User: Which surface of the target, a DUF3768 domain-containing protein from Alphaproteobacteria, does this nanobody cover?

Target: MTAVLDADRVRALNDILRHTLSGGTLVLTAGVITLGRERQQVILDAVAAFDRFDSDNDPHDFGAVEVAGKRVLWKIDYHDHSGRYASPDLADTSVTRRVLTVMLAEEY

Starting nanobody: QLQLVESGGGLVQAGGSMRLSCAASRNDVSYWVGWHRQAPGKQRELVAKIHYTLTSYADSVKGRFTISRDNTKNTVYLQMNSLKVEDTAVYYCAADNRMLEEEYWGQGTQVTVSS

Co-folded model of the target and the binder:
Amino acid sequence: MTAVLDADRVRALNDILRHTLSGGTLVLTAGVITLGRERQQVILDAVAAFDRFDSDNDPHDFGAVEVAGKRVLWKIDYHDHSGRYASPDLADTSVTRRVLTVMLAEEY
Amino acid sequence: QLQLVESGGGLVQAGGSMRLSCAASRNDVSYWVGWHRQAPGKQRELVAKIHYTLTSYADSVKGRFTISRDNTKNTVYLQMNSLKVEDTAVYYCAADNRMLEEEYWGQGTQVTVSS
Repeated sequence: MTAVLDADRVRALNDILRHTLSGGTLVLTAGVITLGRERQQVILDAVAAFDRFDSDNDPHDFGAVEVAGKRVLWKIDYHDHSGRYASPDLADTSVTRRVLTVMLAEEY
Repeated sequence: QLQLVESGGGLVQAGGSMRLSCAASRNDVSYWVGWHRQAPGKQRELVAKIHYTLTSYADSVKGRFTISRDNTKNTVYLQMNSLKVEDTAVYYCAADNRMLEEEYWGQGTQVTVSS
């Protein structure tokens, strides 16, 4: 029971960050930055609209889109507040620094 | 290239316990790392997988098996308790990098549960 609720909370937190850019840090990689602000916004809109997730256990922390003439990957990573280690509890925002990174596939 | 090396298999009596280890050549918590098993004459099946602290189990092993990770050792463990004869299989460690659409597999370790 608790484990199921934690997975649902993780998914919800990830969706909030992806949809609203709230609850975490957005990082755009050099390749995305180089495309310019107009195409950056097109990419961010596509990431926010992404809905091709797998089944029940998908935490919604990765996706790939074809947009702005590029294959774009996005991912959410979970760090502790020092930034050196993975979060000890992904569902607990007081111990998790969530980072959404948007990148060109060729940069990964 | 990610390399995966399984260890810890062997012979155990029914009702017993065993822990499998999967050592990875790189530390990347973003991968889904899982244990699969293949019994003679059967298809390979997912047993358990882990991604950061999120875990998932096949129904047949829930409550008996626990997957865990020690990031300081780049190692994922499968603790198997209350073993049954039907748990007999070759157990494989696998890692799935969905970003690159790459899968990596270990060579497997035999687990034999005798009555």

Expert: It covers strand residues including F62, L73, K75, D77 and Y78, loop residues including N57, P59, D61, L90 and Y108, and a helix at V10. The nanobody's CDR2 lies against V10, P59, D61, D77 and L90, its CDR3 against F62, L73, K75 and Y108, and W32 of its CDR1 against P59. Numbering is sequential along each chain, with no antibody scheme. The structures and binding effects, however believable, are computed rather than measured.

User: Each trial is compared with the best design so far, the reference. Does N97D make the starting nanobody less effective at binding?

Expert: No, it is predicted to be far more effective. In CDR3, N97 only grazes the target's Y108, and D97 has no lasting contact. The binder's L100 also stops resting against Y108, so the contacts don't explain the gain. N97D is carried forward in the reference.

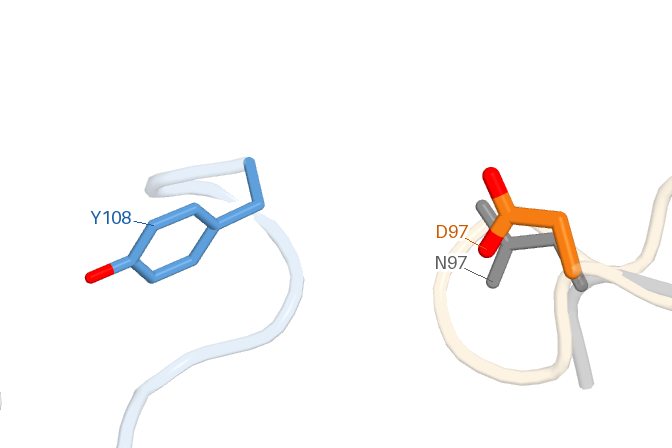
N97D is shown near the target's Y108, with the old side chain gray, the new one orange and target residues blue. Only one of the repeated predictions is pictured each time, with dashes for its possible hydrogen bonds; the description keeps to bonds found in a majority of the models.

User: Assess whether E102K damages binding.

Expert: It doesn't; predicted binding is stable. Neither glutamate nor lysine at this CDR3 position keeps in touch with the target, which probably explains why reversing the charge matters so little. The reference keeps E102.

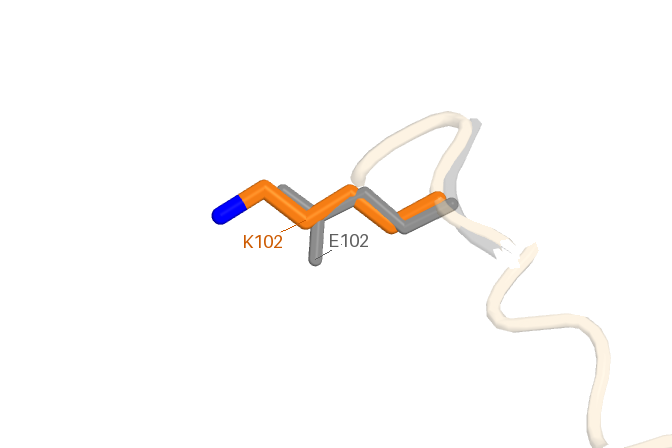
E102K is shown with no target residue close enough to draw.

User: Is the interaction likely to be reinforced by L54W?

Expert: No, it is predicted to be severely undermined. In CDR2, L54 nestles among the target's V10, P59 and L90, a nonpolar patch well suited to leucine. The tryptophan variant cannot be placed reliably on the target, so its contacts are unknown, but the double ring may be too large for the space.

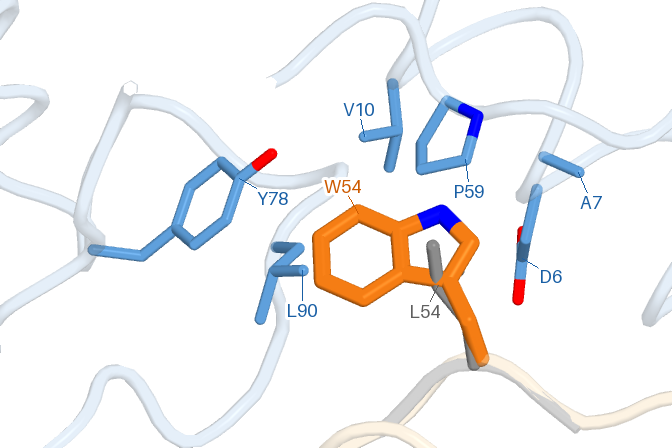
L54W is laid onto the earlier design's pose, among the target's A7, V10, P59, Y78 and L90.

User: Does T53S make this a better or a worse binder?

Expert: Neither; it stays comparable in the prediction. T53 in CDR2 leans on the target's L90, whereas serine, lacking the methyl group, hydrogen-bonds to the L90 backbone. The binder's L100 also regains its packing against the target's Y108. These contacts may offset the one lost, and the reference keeps T53.

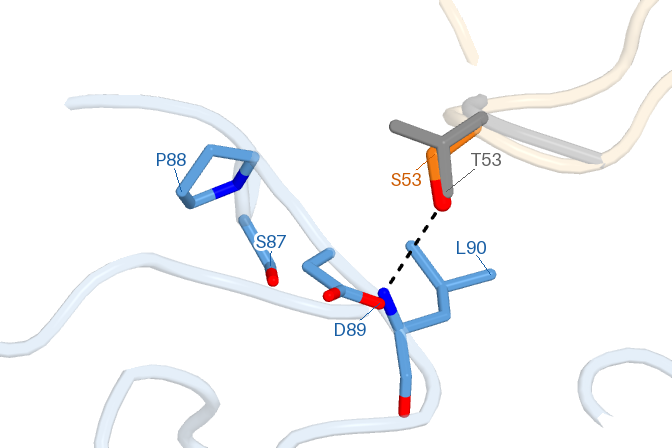
T53S is shown beside target residues S87, P88, D89 and L90.

User: Is R98F an upgrade?

Expert: No, it is a large predicted downgrade. In the reference, R98 of CDR3 forms a salt bridge with the target's D61 and lies against F62. Phenylalanine still meets F62 and reaches the target's K75 too, but it has no charge to pair with D61. The added packing apparently cannot replace that pairing.

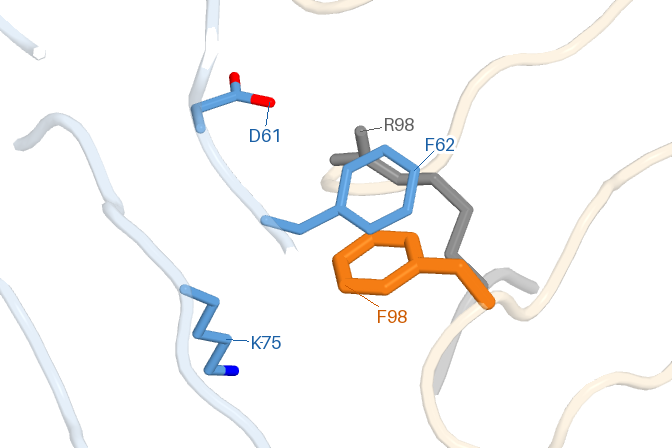
R98F is shown with the target's D61, F62 and K75.

User: Would T53G leave the nanobody binding any differently from the reference?

Expert: Yes, it is expected to bind more weakly. Glycine gives up threonine's contact with the target's L90 and forms no steady replacement, although the binder's L100 settles against the target's Y108. Since serine is tolerated, the likely cost is losing hold of this target loop, or making CDR2 more flexible.

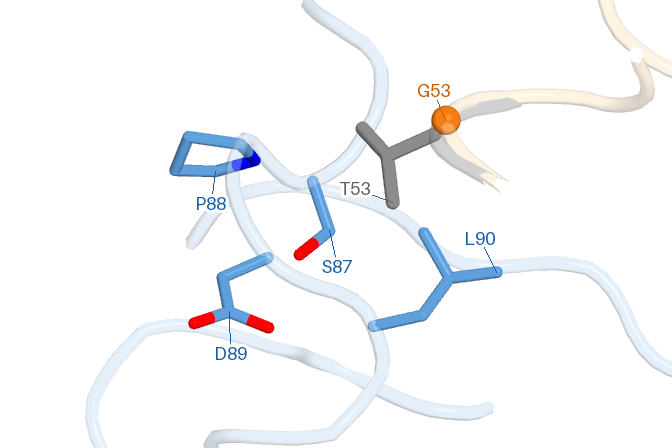
T53G is shown beside the target's loop from S87 to L90.

User: Does S56K render the binder less effective?

Expert: Yes, less effective, according to the prediction. S56 in CDR2 only brushes the target's N57 in the reference. Lysine lies along N57 and forms a salt bridge with the target's D56, but the binder's W32, L54 and R98 lose their contacts with P59, L90 and D61, respectively. The new bridge seems to come at the expense of the wider fit.

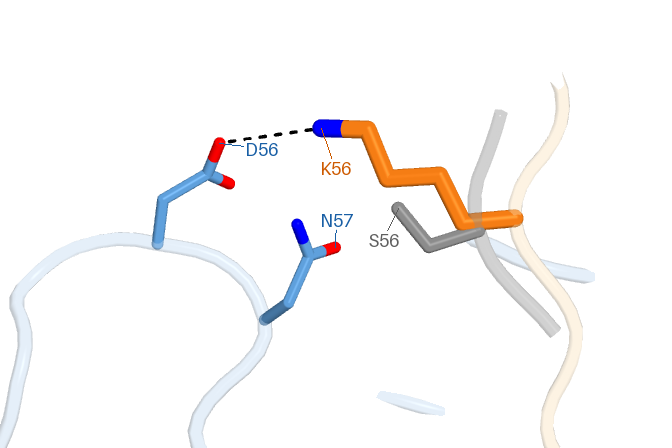
S56K is shown with the target's D56 and N57.

User: Assess whether L100V harms binding to the target.

Expert: It doesn't; modelled binding holds steady. L100 in CDR3 only skims the target's Y108 in the reference, and the shorter valine has no stable contact. The binder's M99 also loses its packing against the target's K75, with no evident penalty. The reference keeps L100.

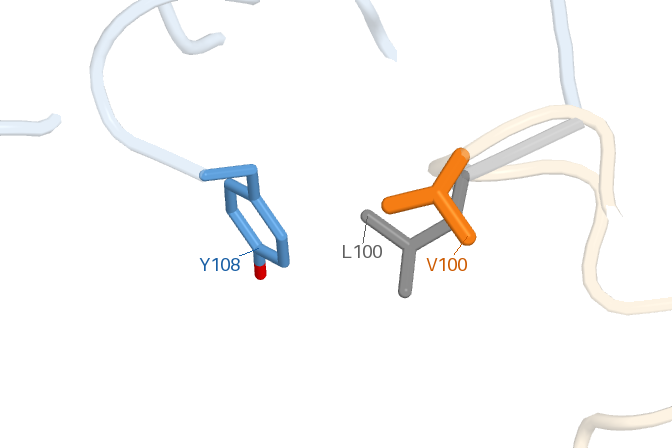
L100V is shown near the target's Y108.

User: Is S30P likely to strengthen the interaction?

Expert: No, it is predicted to weaken it. S30 in CDR1 hardly reaches the target's D77, and proline makes no lasting contact. Elsewhere, the binder's Y31 gains a hydrogen bond to the target's D61, while R98 moves its salt bridge from D61 to the target's D54. Proline restricts the backbone, so it may reshape CDR1 and disturb the arrangement around D61.

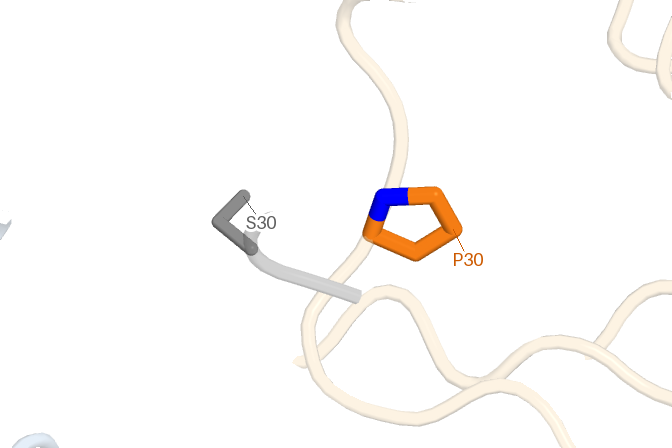
S30P is shown with the old binder laid onto the new pose and no target residue close enough to draw.

User: Does L54F turn this into a better or a worse binder?

Expert: A far worse binder, by prediction. Leucine fits against the target's V10, P59 and L90, but the phenylalanine variant has no dependable bound structure. With both aromatic replacements faring badly, this patch appears to select for size and shape as well as nonpolar character.

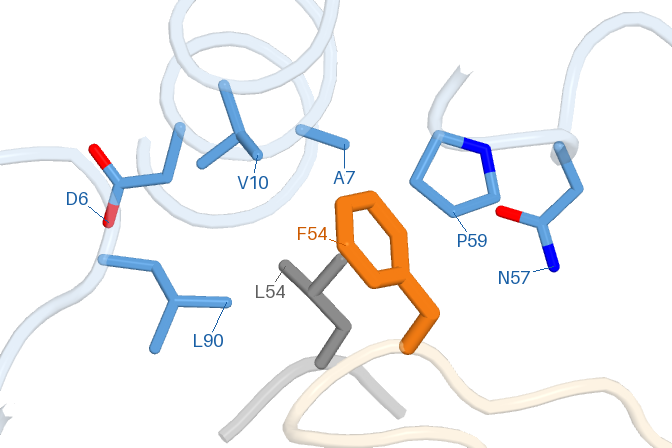
L54F is shown among the target's D6, A7, V10, N57, P59 and L90.

User: Is T53Q an upgrade?

Expert: No, the prediction makes it more of a sidegrade. Glutamine trades threonine's packing against the target's L90 for hydrogen bonds to the backbone of S87 and P88, while the binder's L54 loses touch with the target's V10. As with serine, a polar side chain that engages this loop seems sufficient. T53 stays.

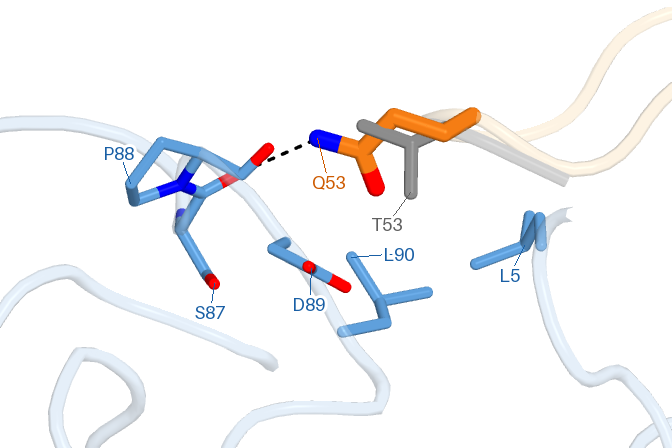
T53Q is shown with the target's L5, S87, P88, D89 and L90.

User: Would the nanobody bind any differently with E101A?

Expert: No, essentially no differently in the prediction. E101 in CDR3 forms a salt bridge with the target's R71, and alanine removes it without adding a contact. The bridge may be worth little, as is common when water competes for both charges. The change is not carried forward.

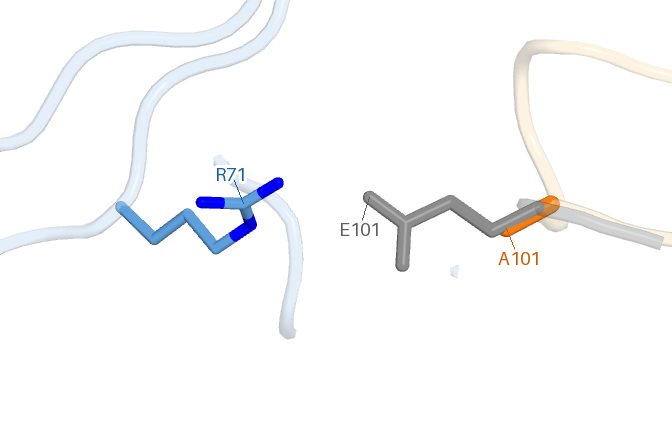
E101A is shown with the target's R71.

User: Does R98L make the nanobody less effective at binding?

Expert: Yes, it is computed to be far less effective. Leucine preserves the contact with the target's F62 but cannot form the salt bridge to D61. This echoes phenylalanine and suggests that nonpolar contact does only part of arginine's job.

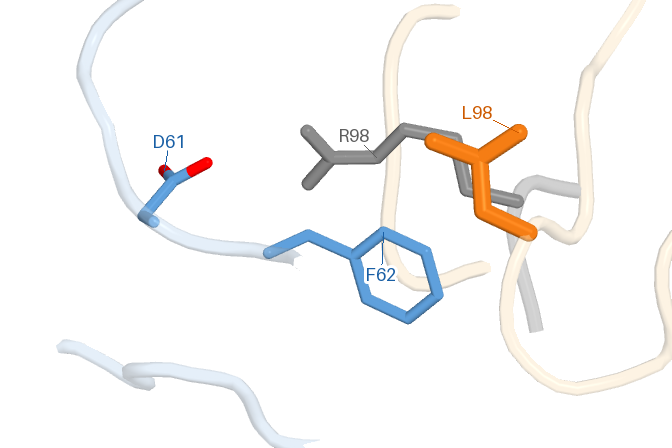
R98L is shown with the target's D61 and F62.

User: Assess whether E101D damages binding.

Expert: It doesn't; binding is expected to stay level. Aspartate keeps the negative charge but is shorter, and the bridge to the target's R71 disappears, while the binder's L100 comes to rest on the target's Y108. Together with alanine, this suggests that the bridge is dispensable. The reference keeps E101.

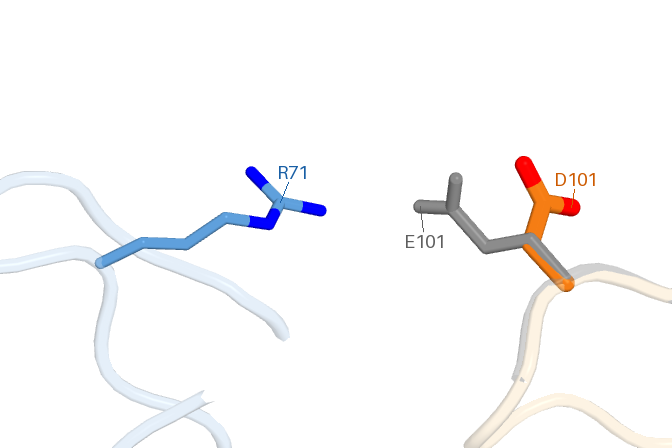
E101D is shown near the target's R71.

User: Is the interaction likely to be reinforced by Y31L?

Expert: Yes, it is predicted to be reinforced. Neither tyrosine nor leucine at this CDR1 position holds a steady contact with the target. The binder's L100 gains packing against the target's Y108, but that also happens in variants that fare no better, so the contacts leave the gain unexplained. Y31L joins N97D in the reference.

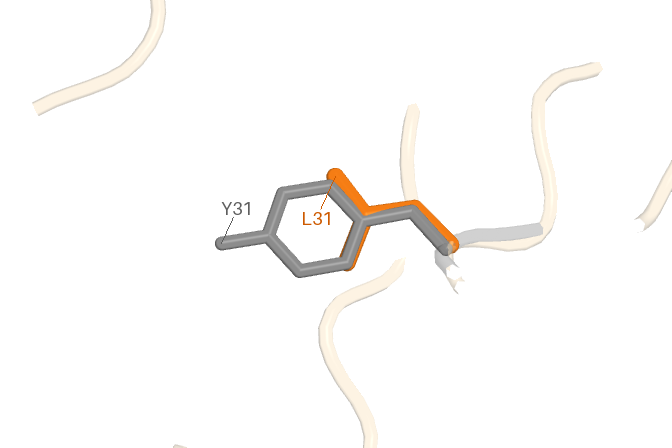
Y31L is shown with no target residue near enough to appear.

User: Does D28V give a better or a worse binder?

Expert: A better binder, as modelled. Neither aspartate nor valine at this CDR1 position has a lasting target contact, but the binder's T53 gains a hydrogen bond to the backbone of the target's L90. The effect is presumably indirect, perhaps through how the binder's loops settle. The reference now carries D28V, Y31L and N97D.

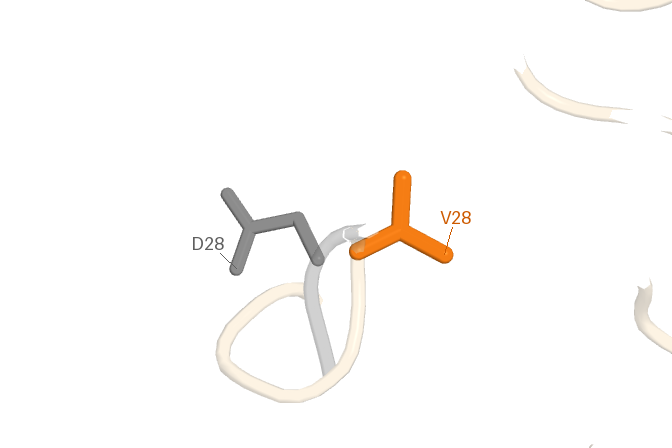
D28V is shown with no target residue within drawing distance.

User: Is R98H an upgrade on that reference?

Expert: No, it is a predicted downgrade. Histidine still lies against the target's F62, but the salt bridge to D61 is gone. It is shorter than arginine and mostly uncharged at neutral pH, which probably makes it a poor partner for that aspartate.

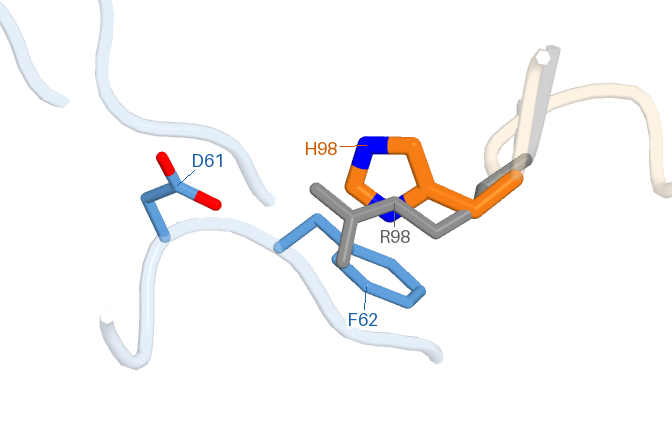
R98H is shown beside the target's D61 and F62.

User: Would R98M leave the nanobody binding any differently?

Expert: Yes, more weakly, the prediction says. Methionine is long and flexible like arginine and keeps the contact with the target's F62, yet it also loses the bridge to D61. All four replacements share that pattern, which points to arginine's charged tip as the missing piece.

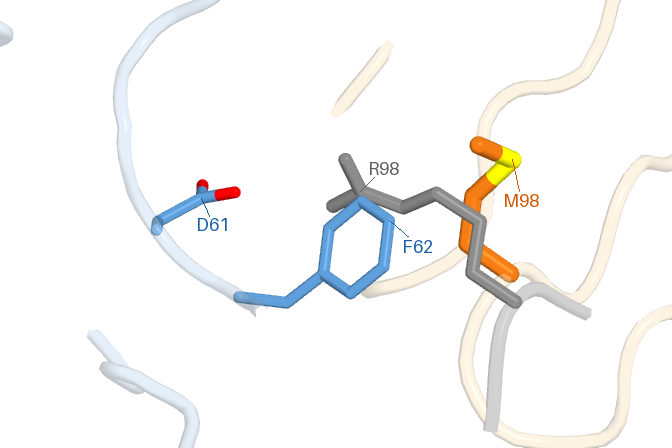
R98M is shown against the target's D61 and F62.

User: Does E102K, made on the present reference, render the binder less effective?

Expert: No, it is predicted to be about equally effective. As before the CDR1 changes, neither side chain at this CDR3 position engages the target steadily, so its charge appears unimportant. E102 stays.

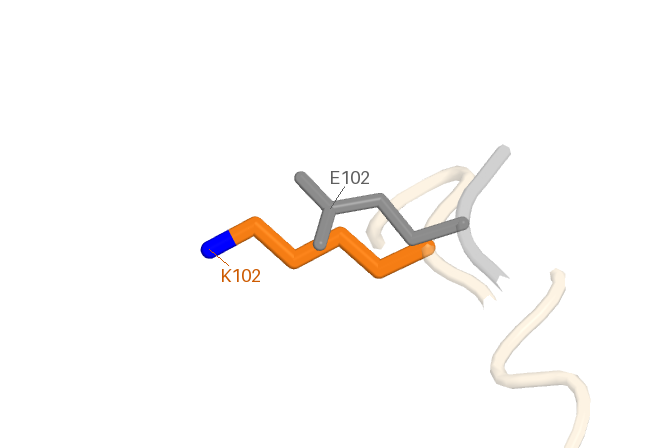
E102K is shown without target residues, as none is close enough to draw.

User: Which design ranks best overall?

Expert: The nanobody with D28V, Y31L and N97D, which is predicted to bind far better than the starting design and has a confidently modelled interface.

Its sequence: QLQLVESGGGLVQAGGSMRLSCAASRNVVSLWVGWHRQAPGKQRELVAKIHYTLTSYADSVKGRFTISRDNTKNTVYLQMNSLKVEDTAVYYCAADDRMLEEEYWGQGTQVTVSS

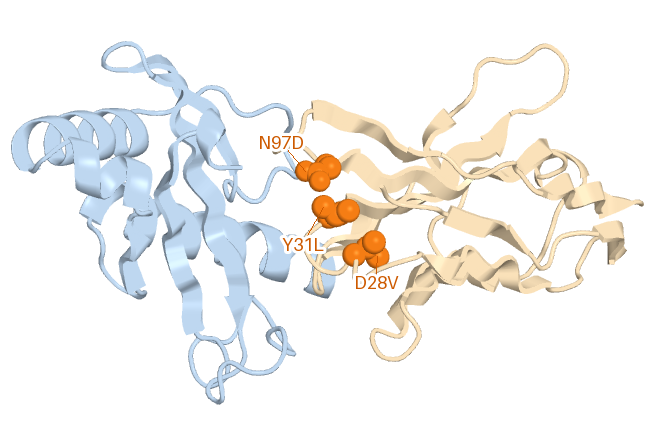
The whole final complex is shown with the target pale blue, the binder pale orange and the side chains changed by D28V, Y31L and N97D as orange spheres.

User: What does this target want from a binder?

Expert: The predictions favor arginine at binder position 98, pairing with the target's D61 while lying against F62, and leucine at 54, fitting among V10, P59 and L90. At 53 they favor a polar side chain that engages the target's S87 to L90 loop, with threonine, serine and glutamine comparable. They also favor V28, L31 and D97, although none touches the target steadily and the reasons remain uncertain.

The modelled interface further includes the binder's W32 against P59, H51 and Y52 hydrogen-bonded to D61 and D77, respectively, and M99 among F62, L73, K75, M103 and Y108. No trial changes these binder residues, so their preferences are untested.

The predictions argue against aromatic rings at 54, uncharged residues at 98, glycine at 53, proline at 30 and lysine at 56. Positions 100 to 102 tolerate the changes tried. Salt bridges need judging individually here: the one to the target's D61 appears important, the one to R71 appears optional, and gaining one to D56 accompanies weaker predicted binding.